User: The target is a CBS domain-containing protein from Halobacteria: MMDIFVARLMSSDVRTVSPDTLVENAAQIMLEHDIGSVVVVDEENQLVGILTTTDFVKIVAEQKPKDQTPVSKYMSTNCITASAQDSIEDVAHSMIEHGFHHMPVVNDEEGVIGMITTTDLTAYLSDSSSVSISN

My starting binder is this nanobody: QVQLQESGGGLVQAGGSLRLSCAASGYTGTFHEMGWYRQAPGKEREFVAAITSSRVPTYADSVKGRFTISRDNAKNTVYLQMNSLKPEDTAVYYCAAYRDKRLTPDYWGQGTQVTVSS

Modelled complex:
Amino acid sequence: MMDIFVARLMSSDVRTVSPDTLVENAAQIMLEHDIGSVVVVDEENQLVGILTTTDFVKIVAEQKPKDQTPVSKYMSTNCITASAQDSIEDVAHSMIEHGFHHMPVVNDEEGVIGMITTTDLTAYLSDSSSVSISN
Amino acid sequence: QVQLQESGGGLVQAGGSLRLSCAASGYTGTFHEMGWYRQAPGKEREFVAAITSSRVPTYADSVKGRFTISRDNAKNTVYLQMNSLKPEDTAVYYCAAYRDKRLTPDYWGQGTQVTVSS
């Protein structure tokens, strides 16, 4: 039985924004850091929502002014979260079951402490190159 | 050459405490994760605890609440405070280190014996 925990694969350098941040600025952060999502937090670093590159398809389609539209208007508030102590197997099942690709990692004391994504799980499979090496 | 050196093992009575240390040498960066595994006679090596460079700890269920892991990133050193020790904690404890997000450790220590007598 494999006990690989979320803490091992998560990105601890998570980019957060406030709900009032404009979608234009969130897009700039995503481009500058080559990331597919930003986490929206309150003043206490507690999760409020998540904004992903997919949300920008809707923003563009609805022709909203990107320099006047806060992330709170388009962010997903129905977030499934993970704990650092969760197994990556359970996280993968949760992503499949709920059909999403980004899970904020949270704890009660600190709020948002990281992010785990399908990209992180794919990198894990690439790191499993020990399987390929052992051919 | 990267080397991991454990210290702090020994003999202790049940209910007692020990503090393990593991210092890494020969590595110029900060390890993504450092931690501890243990192996009792006749058993497979099992995970005990690990801590990321951001100081996020994880624990095996069998040690939660009794063991505390910590690290000093500047010294590439990881510590395991083991309280309320039980005879079933008797094992060789191995330090492990990960350079980045990996399934298995890149480096292992040689192990330190912990023996808990009743």

Where do they meet?

Model: Mainly along the target's N-terminal stretch, around Arg8, with further contacts at target Gln85, Ile113 and the helix bearing Asp120 and Tyr124. All three CDR loops and some framework residues take part. The structures and binding outcomes here are computed predictions, not measurements. Numbering is sequential along each chain, and every mutation is in the binder. Each mutant is built on and compared with the template, the best design so far.

User: If we make Ala50→Val + Val56→Gly + Leu103→Tyr, do we lose affinity?

Model: Yes, predicted affinity falls sharply. In the template, Val56 in CDR2 rests against target Met10 and Ile113, Leu103 in CDR3 against target Ile4, Tyr124 and Ser128, and Ala50 grazes target Arg8. Glycine may remove packing while the larger residues crowd the site, but the mutant has no reliable pose to confirm this.

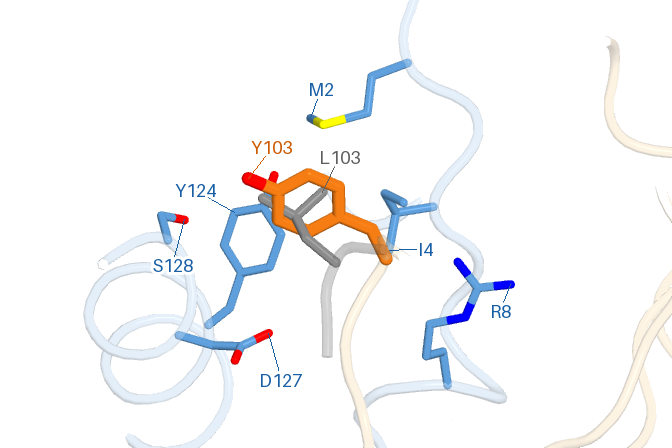
Leu103→Tyr is overlaid on the template's pose, old side chain gray and new orange, with target residues including Ile4 and Tyr124 in blue. Here and below, any dashes link polar atoms that lie close in one sampled model; the discussion ignores those that don't recur across predictions.

User: Following Glu33→Trp + Tyr59→Gln, how does the binder compare with the template?

Model: It is predicted to bind far worse. Glu33 in CDR1 forms a salt bridge with target Arg8, which tryptophan cannot supply. Binder Tyr59 reaches target Gln85 through its backbone, so the lost charge is the likelier cause, though the new contacts are uncertain.

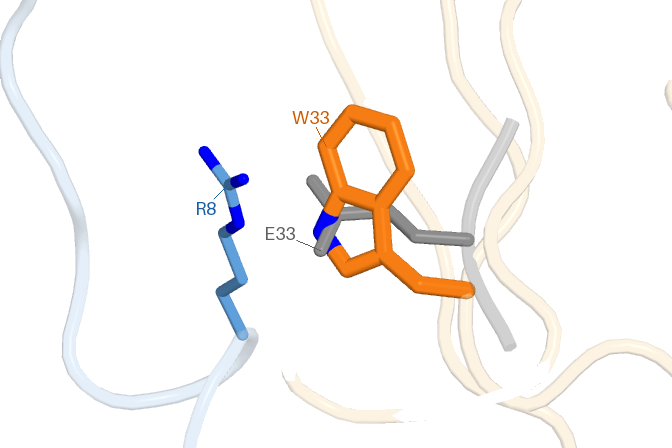
Glu33→Trp is shown beside target Arg8.

User: True or false: with Lys101→Ser + Leu103→Asn, the binder no longer binds as well as the template.

Model: True, modelled binding is much weaker, with no dependable pose. Lys101 in CDR3 pairs with target Asp120 and hydrogen-bonds to target Ser11 and the Leu9 backbone. Serine probably lacks the reach and charge, while polar asparagine may suit leucine's greasy patch poorly.

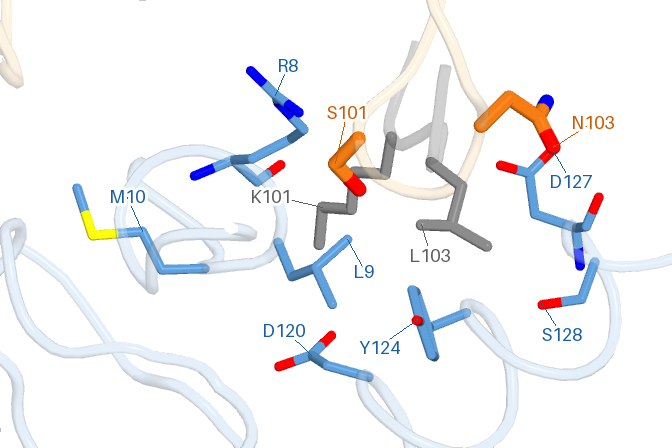
Lys101→Ser + Leu103→Asn is overlaid on the template's pose near target Leu9, Asp120 and Tyr124.

User: Before I order His32→Asp + Thr58→Ser, does it hurt binding?

Model: Yes, predicted binding suffers badly. His32 in CDR1 hydrogen-bonds to the backbone of target Arg8, and Thr58 in CDR2 lies against target Phe5 and Gln85. The mutant's placement is unclear, but aspartate could disfavor backbone carbonyls, and serine lacks threonine's methyl for packing.

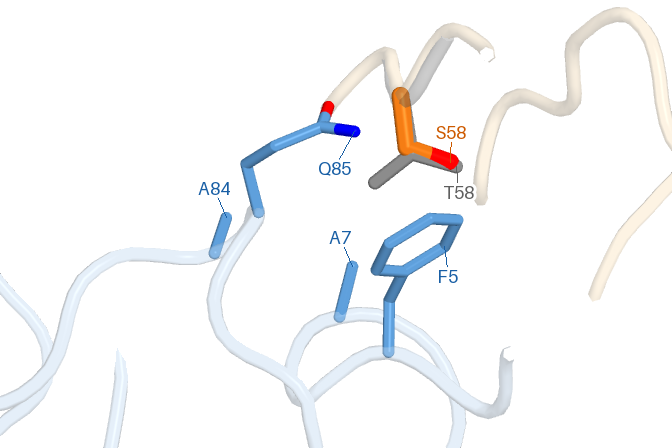
Thr58→Ser is overlaid on the template's pose near target Phe5 and Gln85.

User: How does Pro57→Leu + Thr58→Asp + Lys101→Ile look for binding?

Model: Very poor; computed binding drops steeply and the pose is unresolved. Binder Pro57 only brushes target Gln85, though it may stiffen CDR2. Plausible costs include a charge beside target Phe5 and the missing salt bridge to target Asp120.

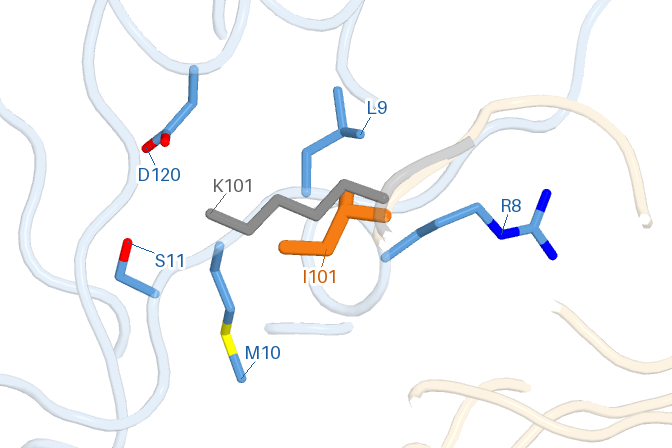
Lys101→Ile is overlaid on the template's pose near target Leu9, Ser11 and Asp120.

User: Does Ser54→His + Thr58→Asn bring stronger binding than the template's?

Model: No, binding is expected to weaken greatly. Ser54 in CDR2 hydrogen-bonds to target Ser12. Histidine may be too bulky there, and asparagine too polar for target Phe5, but no trustworthy pose shows either effect.

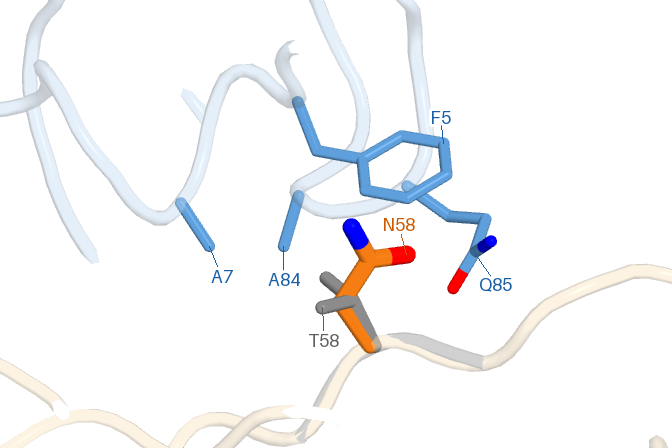
Thr58→Asn is overlaid on the template's pose near target Phe5 and Gln85.

User: If we make Glu33→Asp + Thr52→Ala + Thr58→Asp, do we lose affinity?

Model: Yes, the predicted loss is large, and the new contacts are unknown. Binder Asp33 keeps its charge but may fall short of target Arg8. In CDR2, Ala52 offers target Ala7 less surface, and Asp58 would again put charge beside target Phe5.

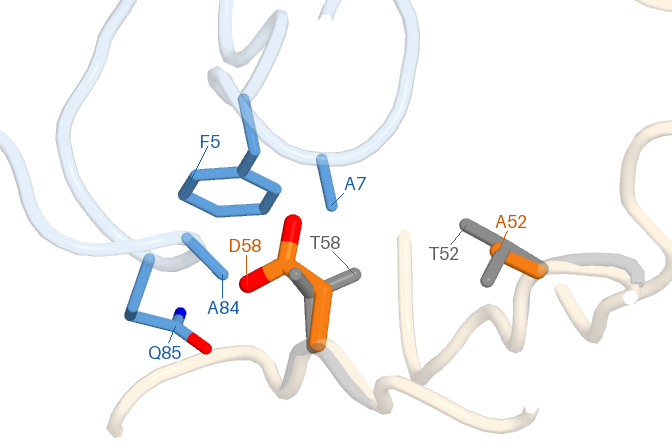
Thr52→Ala + Thr58→Asp is overlaid on the template's pose near target Phe5, Ala7 and Gln85.

User: Following Pro57→Ile + Arg102→Lys, how does binding compare?

Model: It is predicted to be worse than the template's, with no reliable pose. Binder Pro57 just skims target Gln85, as Arg102 in CDR3 does target Arg8 and Asp127. Such marginal contacts don't explain the decline.

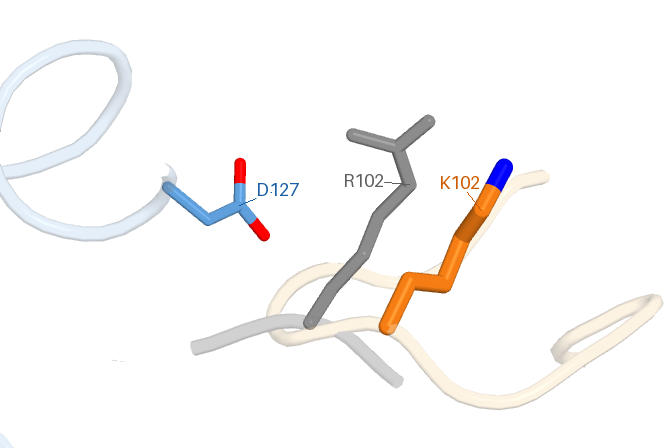
Arg102→Lys is shown beside target Asp127.

User: True or false: Thr58→Asp + Tyr59→Val + Lys101→Leu binds less well than the template.

Model: True, far less well in the prediction. Leucine retains some of lysine's hydrocarbon but cannot pair with target Asp120 or hydrogen-bond through its side chain. The CDR2 mutations may also disturb contacts with target Phe5 and Gln85, although the mutant cannot be placed with confidence.

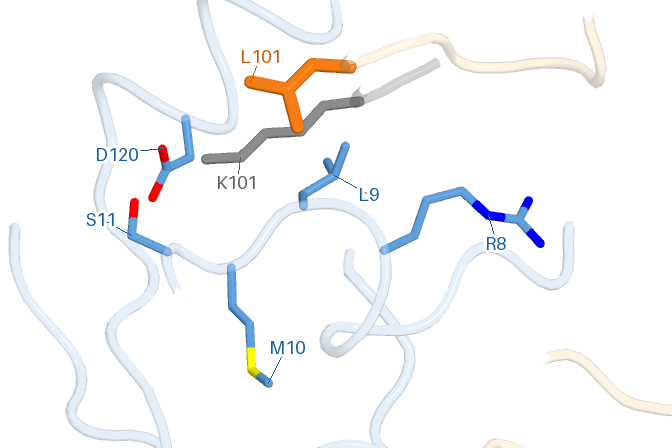
Lys101→Leu is overlaid on the template's pose near target Leu9 and Asp120.

User: Before Thr58→Ile + Leu103→His goes on the order sheet, does it hurt binding?

Model: Yes, modelled binding suffers, and the pose is uncertain. Isoleucine keeps threonine's branching but loses its hydroxyl, while histidine's polar ring may fit target Ile4 and Tyr124 less well than leucine does.

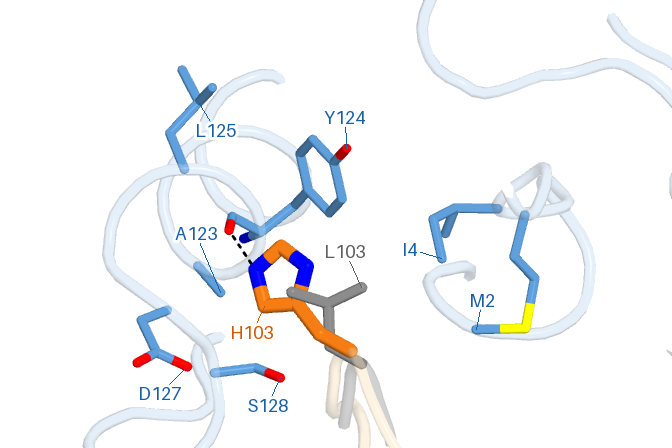
Leu103→His is shown with target Ile4, Tyr124 and Asp127.

User: How does Arg102→Leu + Leu103→Phe look?

Model: Poor; predicted binding deteriorates. Phenylalanine keeps binder position 103 hydrophobic, so its shape may be the problem beside target Tyr124. Losing arginine's charge near target Asp127 could also matter, and there is no firm pose to judge from.

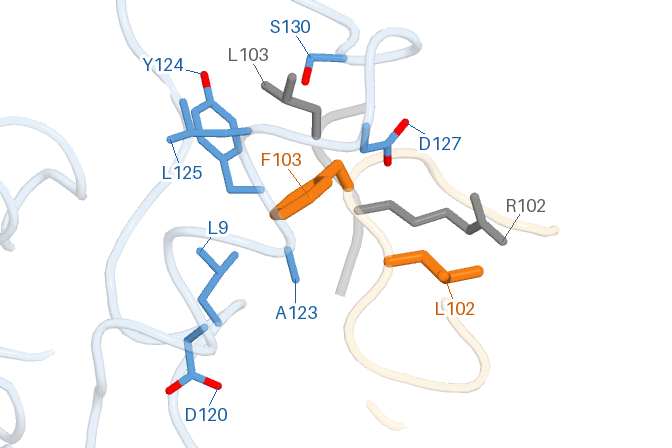
Arg102→Leu + Leu103→Phe is shown with target Tyr124 and Asp127.

User: Does Lys101→Arg + Leu103→Ile bring stronger binding?

Model: Yes, stronger binding is predicted, and this becomes the template. Binder Arg101 keeps the salt bridge to target Asp120 and the bond to the Leu9 backbone, and packs against target Ser11 instead of hydrogen-bonding to it. Binder Ile103 retains target Ile4, Tyr124 and a backbone bond to Arg8, but drops contacts with Asp127 and Ser128. Similar chemistry in a different shape may fit better, though neither mutation can be credited alone.

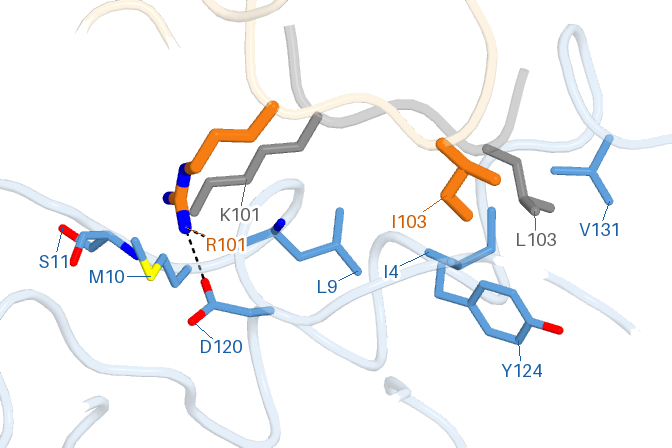
Lys101→Arg + Leu103→Ile is shown with target Ile4, Leu9, Asp120 and Tyr124.

User: If we make His32→Trp + Thr58→Ser, do we lose affinity?

Model: Yes, computed affinity falls far below the new template's, leaving no credible pose. Tryptophan may be too broad where histidine meets the backbone of target Arg8, and serine again offers target Phe5 less to touch.

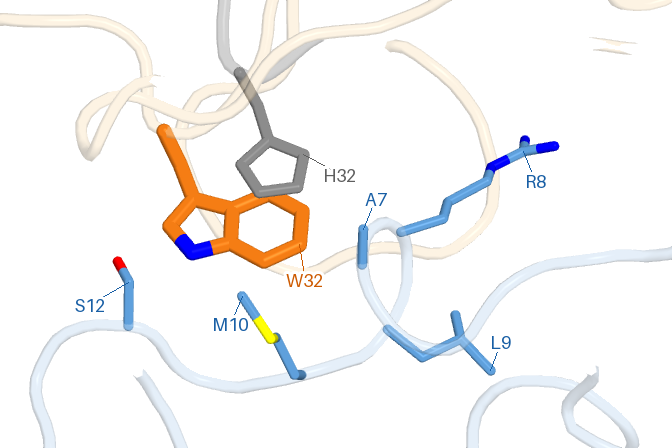
His32→Trp is shown with target Ala7, Arg8 and Met10.

User: Following Ser54→Tyr + Thr58→Lys, how does the binder compare?

Model: It is expected to bind much worse. Binder Ser54 hardly contacts target Ser12 in this template, so a lost hydrogen bond is an unlikely cause. With the pose undetermined, tyrosine's bulk and lysine's charge near target Phe5 remain possibilities.

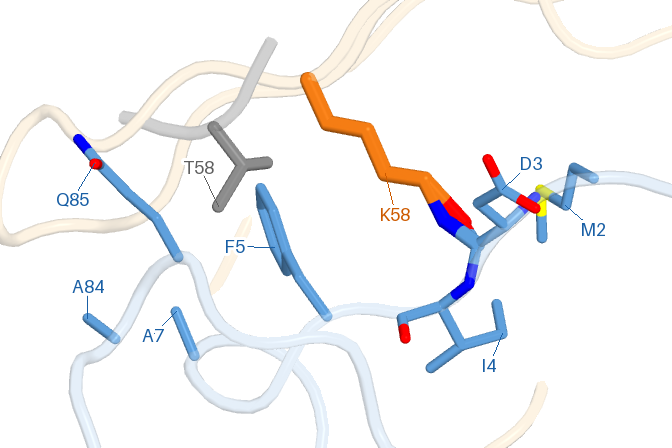
Thr58→Lys is shown with target Phe5, Ala7 and Gln85.

User: True or false: His32→Trp + Thr58→Leu binds less well than the template.

Model: True, by a wide predicted margin, and its contacts are unresolved. Binder Trp32 fares badly with either partner mutation, suggesting crowding at the target backbone, but both mutants also give up Thr58.

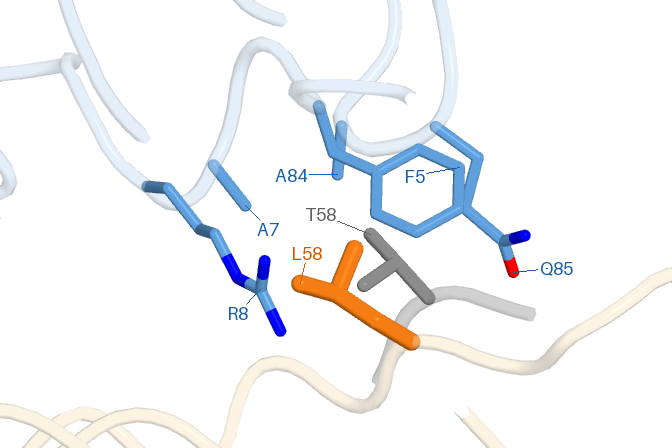
Thr58→Leu is shown with target Phe5, Ala7 and Gln85.

User: Before I order His32→Arg + Tyr98→Phe, does it hurt binding?

Model: No, it greatly helps predicted binding, and both mutations join the template. Binder Arg32 hydrogen-bonds to the backbones of target Ala7 and Met10, where histidine reached that of Arg8; its length and multiple donors plausibly suit this stretch. In CDR3, Phe98 loses tyrosine's hydrogen bond to target Arg8 but stays packed against it, while framework Tyr37 gains a bond to that same arginine. The two mutations' shares cannot be separated.

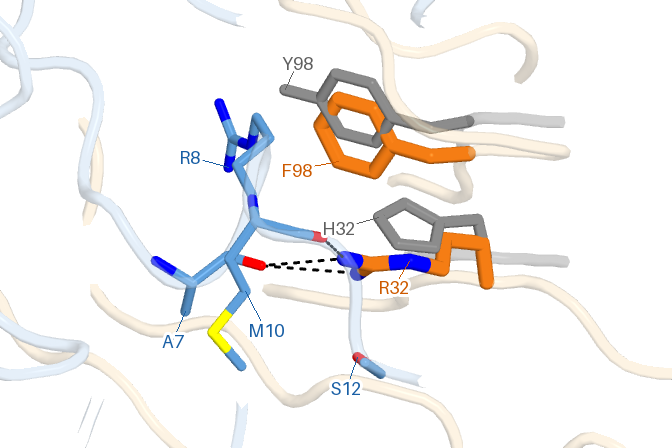
His32→Arg + Tyr98→Phe is shown with target Ala7, Arg8, Met10 and Ser12.

User: How does Thr52→Ile + Arg55→Gly + Thr104→Tyr look?

Model: Promising: modelled binding improves, so all three carry forward. Tyr104 in CDR3 settles against target Met2, where threonine had no lasting contact, which may explain the gain. However, binder Ile52 only grazes target Ala7 and Met10, and position 55 holds no steady contact either way. A contact between binder Ile103 and target Ser128, which varies between models, is lost.

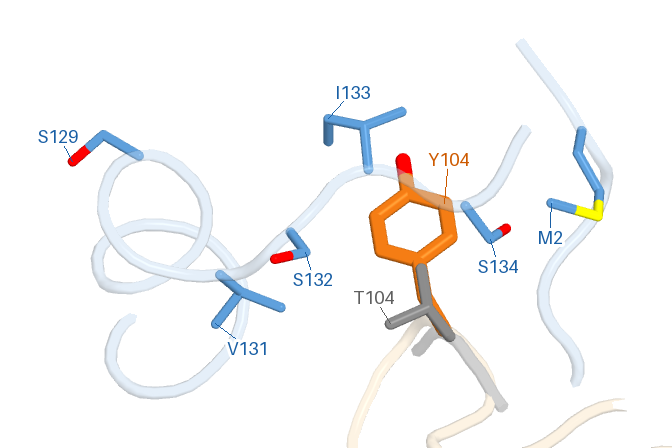
Thr104→Tyr is shown with target Met2, Val131 and Ile133.

User: Does Thr58→Ile + Tyr59→Lys bring stronger binding?

Model: No, predicted binding weakens, so the template stays. Binder Ile58 still touches target Phe5 but trades Gln85 for Ala7, and binder Lys59 keeps the backbone bond to target Gln85. The shifted packing may be responsible, or the loss of tyrosine's ring.

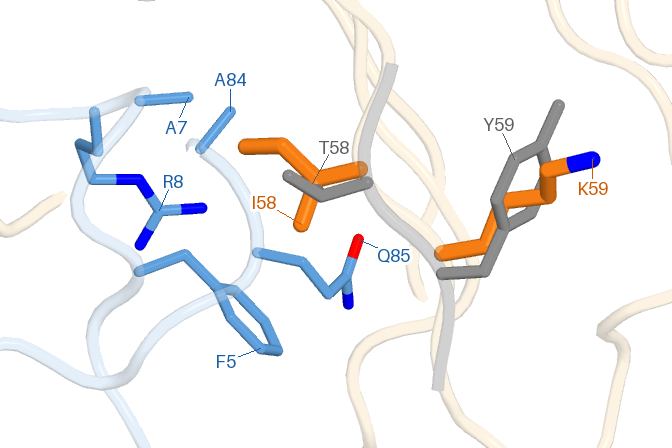
Thr58→Ile + Tyr59→Lys is shown with target Phe5, Ala7 and Gln85.

User: Which design is best overall?

Model: The one carrying His32→Arg + Thr52→Ile + Arg55→Gly + Tyr98→Phe + Lys101→Arg + Leu103→Ile + Thr104→Tyr. It has a confidently modelled interface and is predicted to bind far better than the start.

Its sequence is: QVQLQESGGGLVQAGGSLRLSCAASGYTGTFREMGWYRQAPGKEREFVAAIISSGVPTYADSVKGRFTISRDNAKNTVYLQMNSLKPEDTAVYYCAAFRDRRIYPDYWGQGTQVTVSS

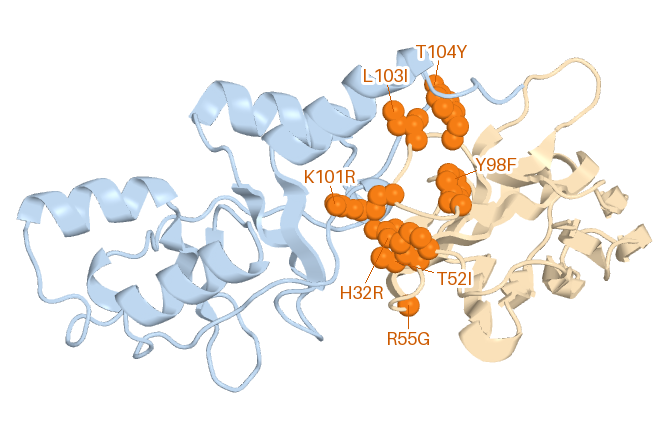
The whole complex shows the target in pale blue and the binder in pale orange, with side chains changed from the start as orange spheres.

User: What does this target want from a binder?

Model: The predictions favor surrounding target Arg8 with an acid, an aromatic face and a hydroxyl, supplied by binder Glu33, Phe98 and Tyr37. They favor long, positive donors at binder positions 32 and 101, where arginines bond to the target backbone and Arg101 pairs with target Asp120. Hydrophobic packing completes the site: binder Phe47 on target Phe5, Val56 on target Ile113, Ile103 on target Ile4 and Tyr124, and Tyr104 on target Met2.

They also favor keeping binder Thr58 against target Phe5 and Gln85, since every mutant replacing it fares worse. In the binder, they disfavor aspartate or tryptophan at 32 or 33, uncharged residues at 101, and polar or aromatic residues at 103. Because the mutations always come in groups, each single-position preference remains an inference.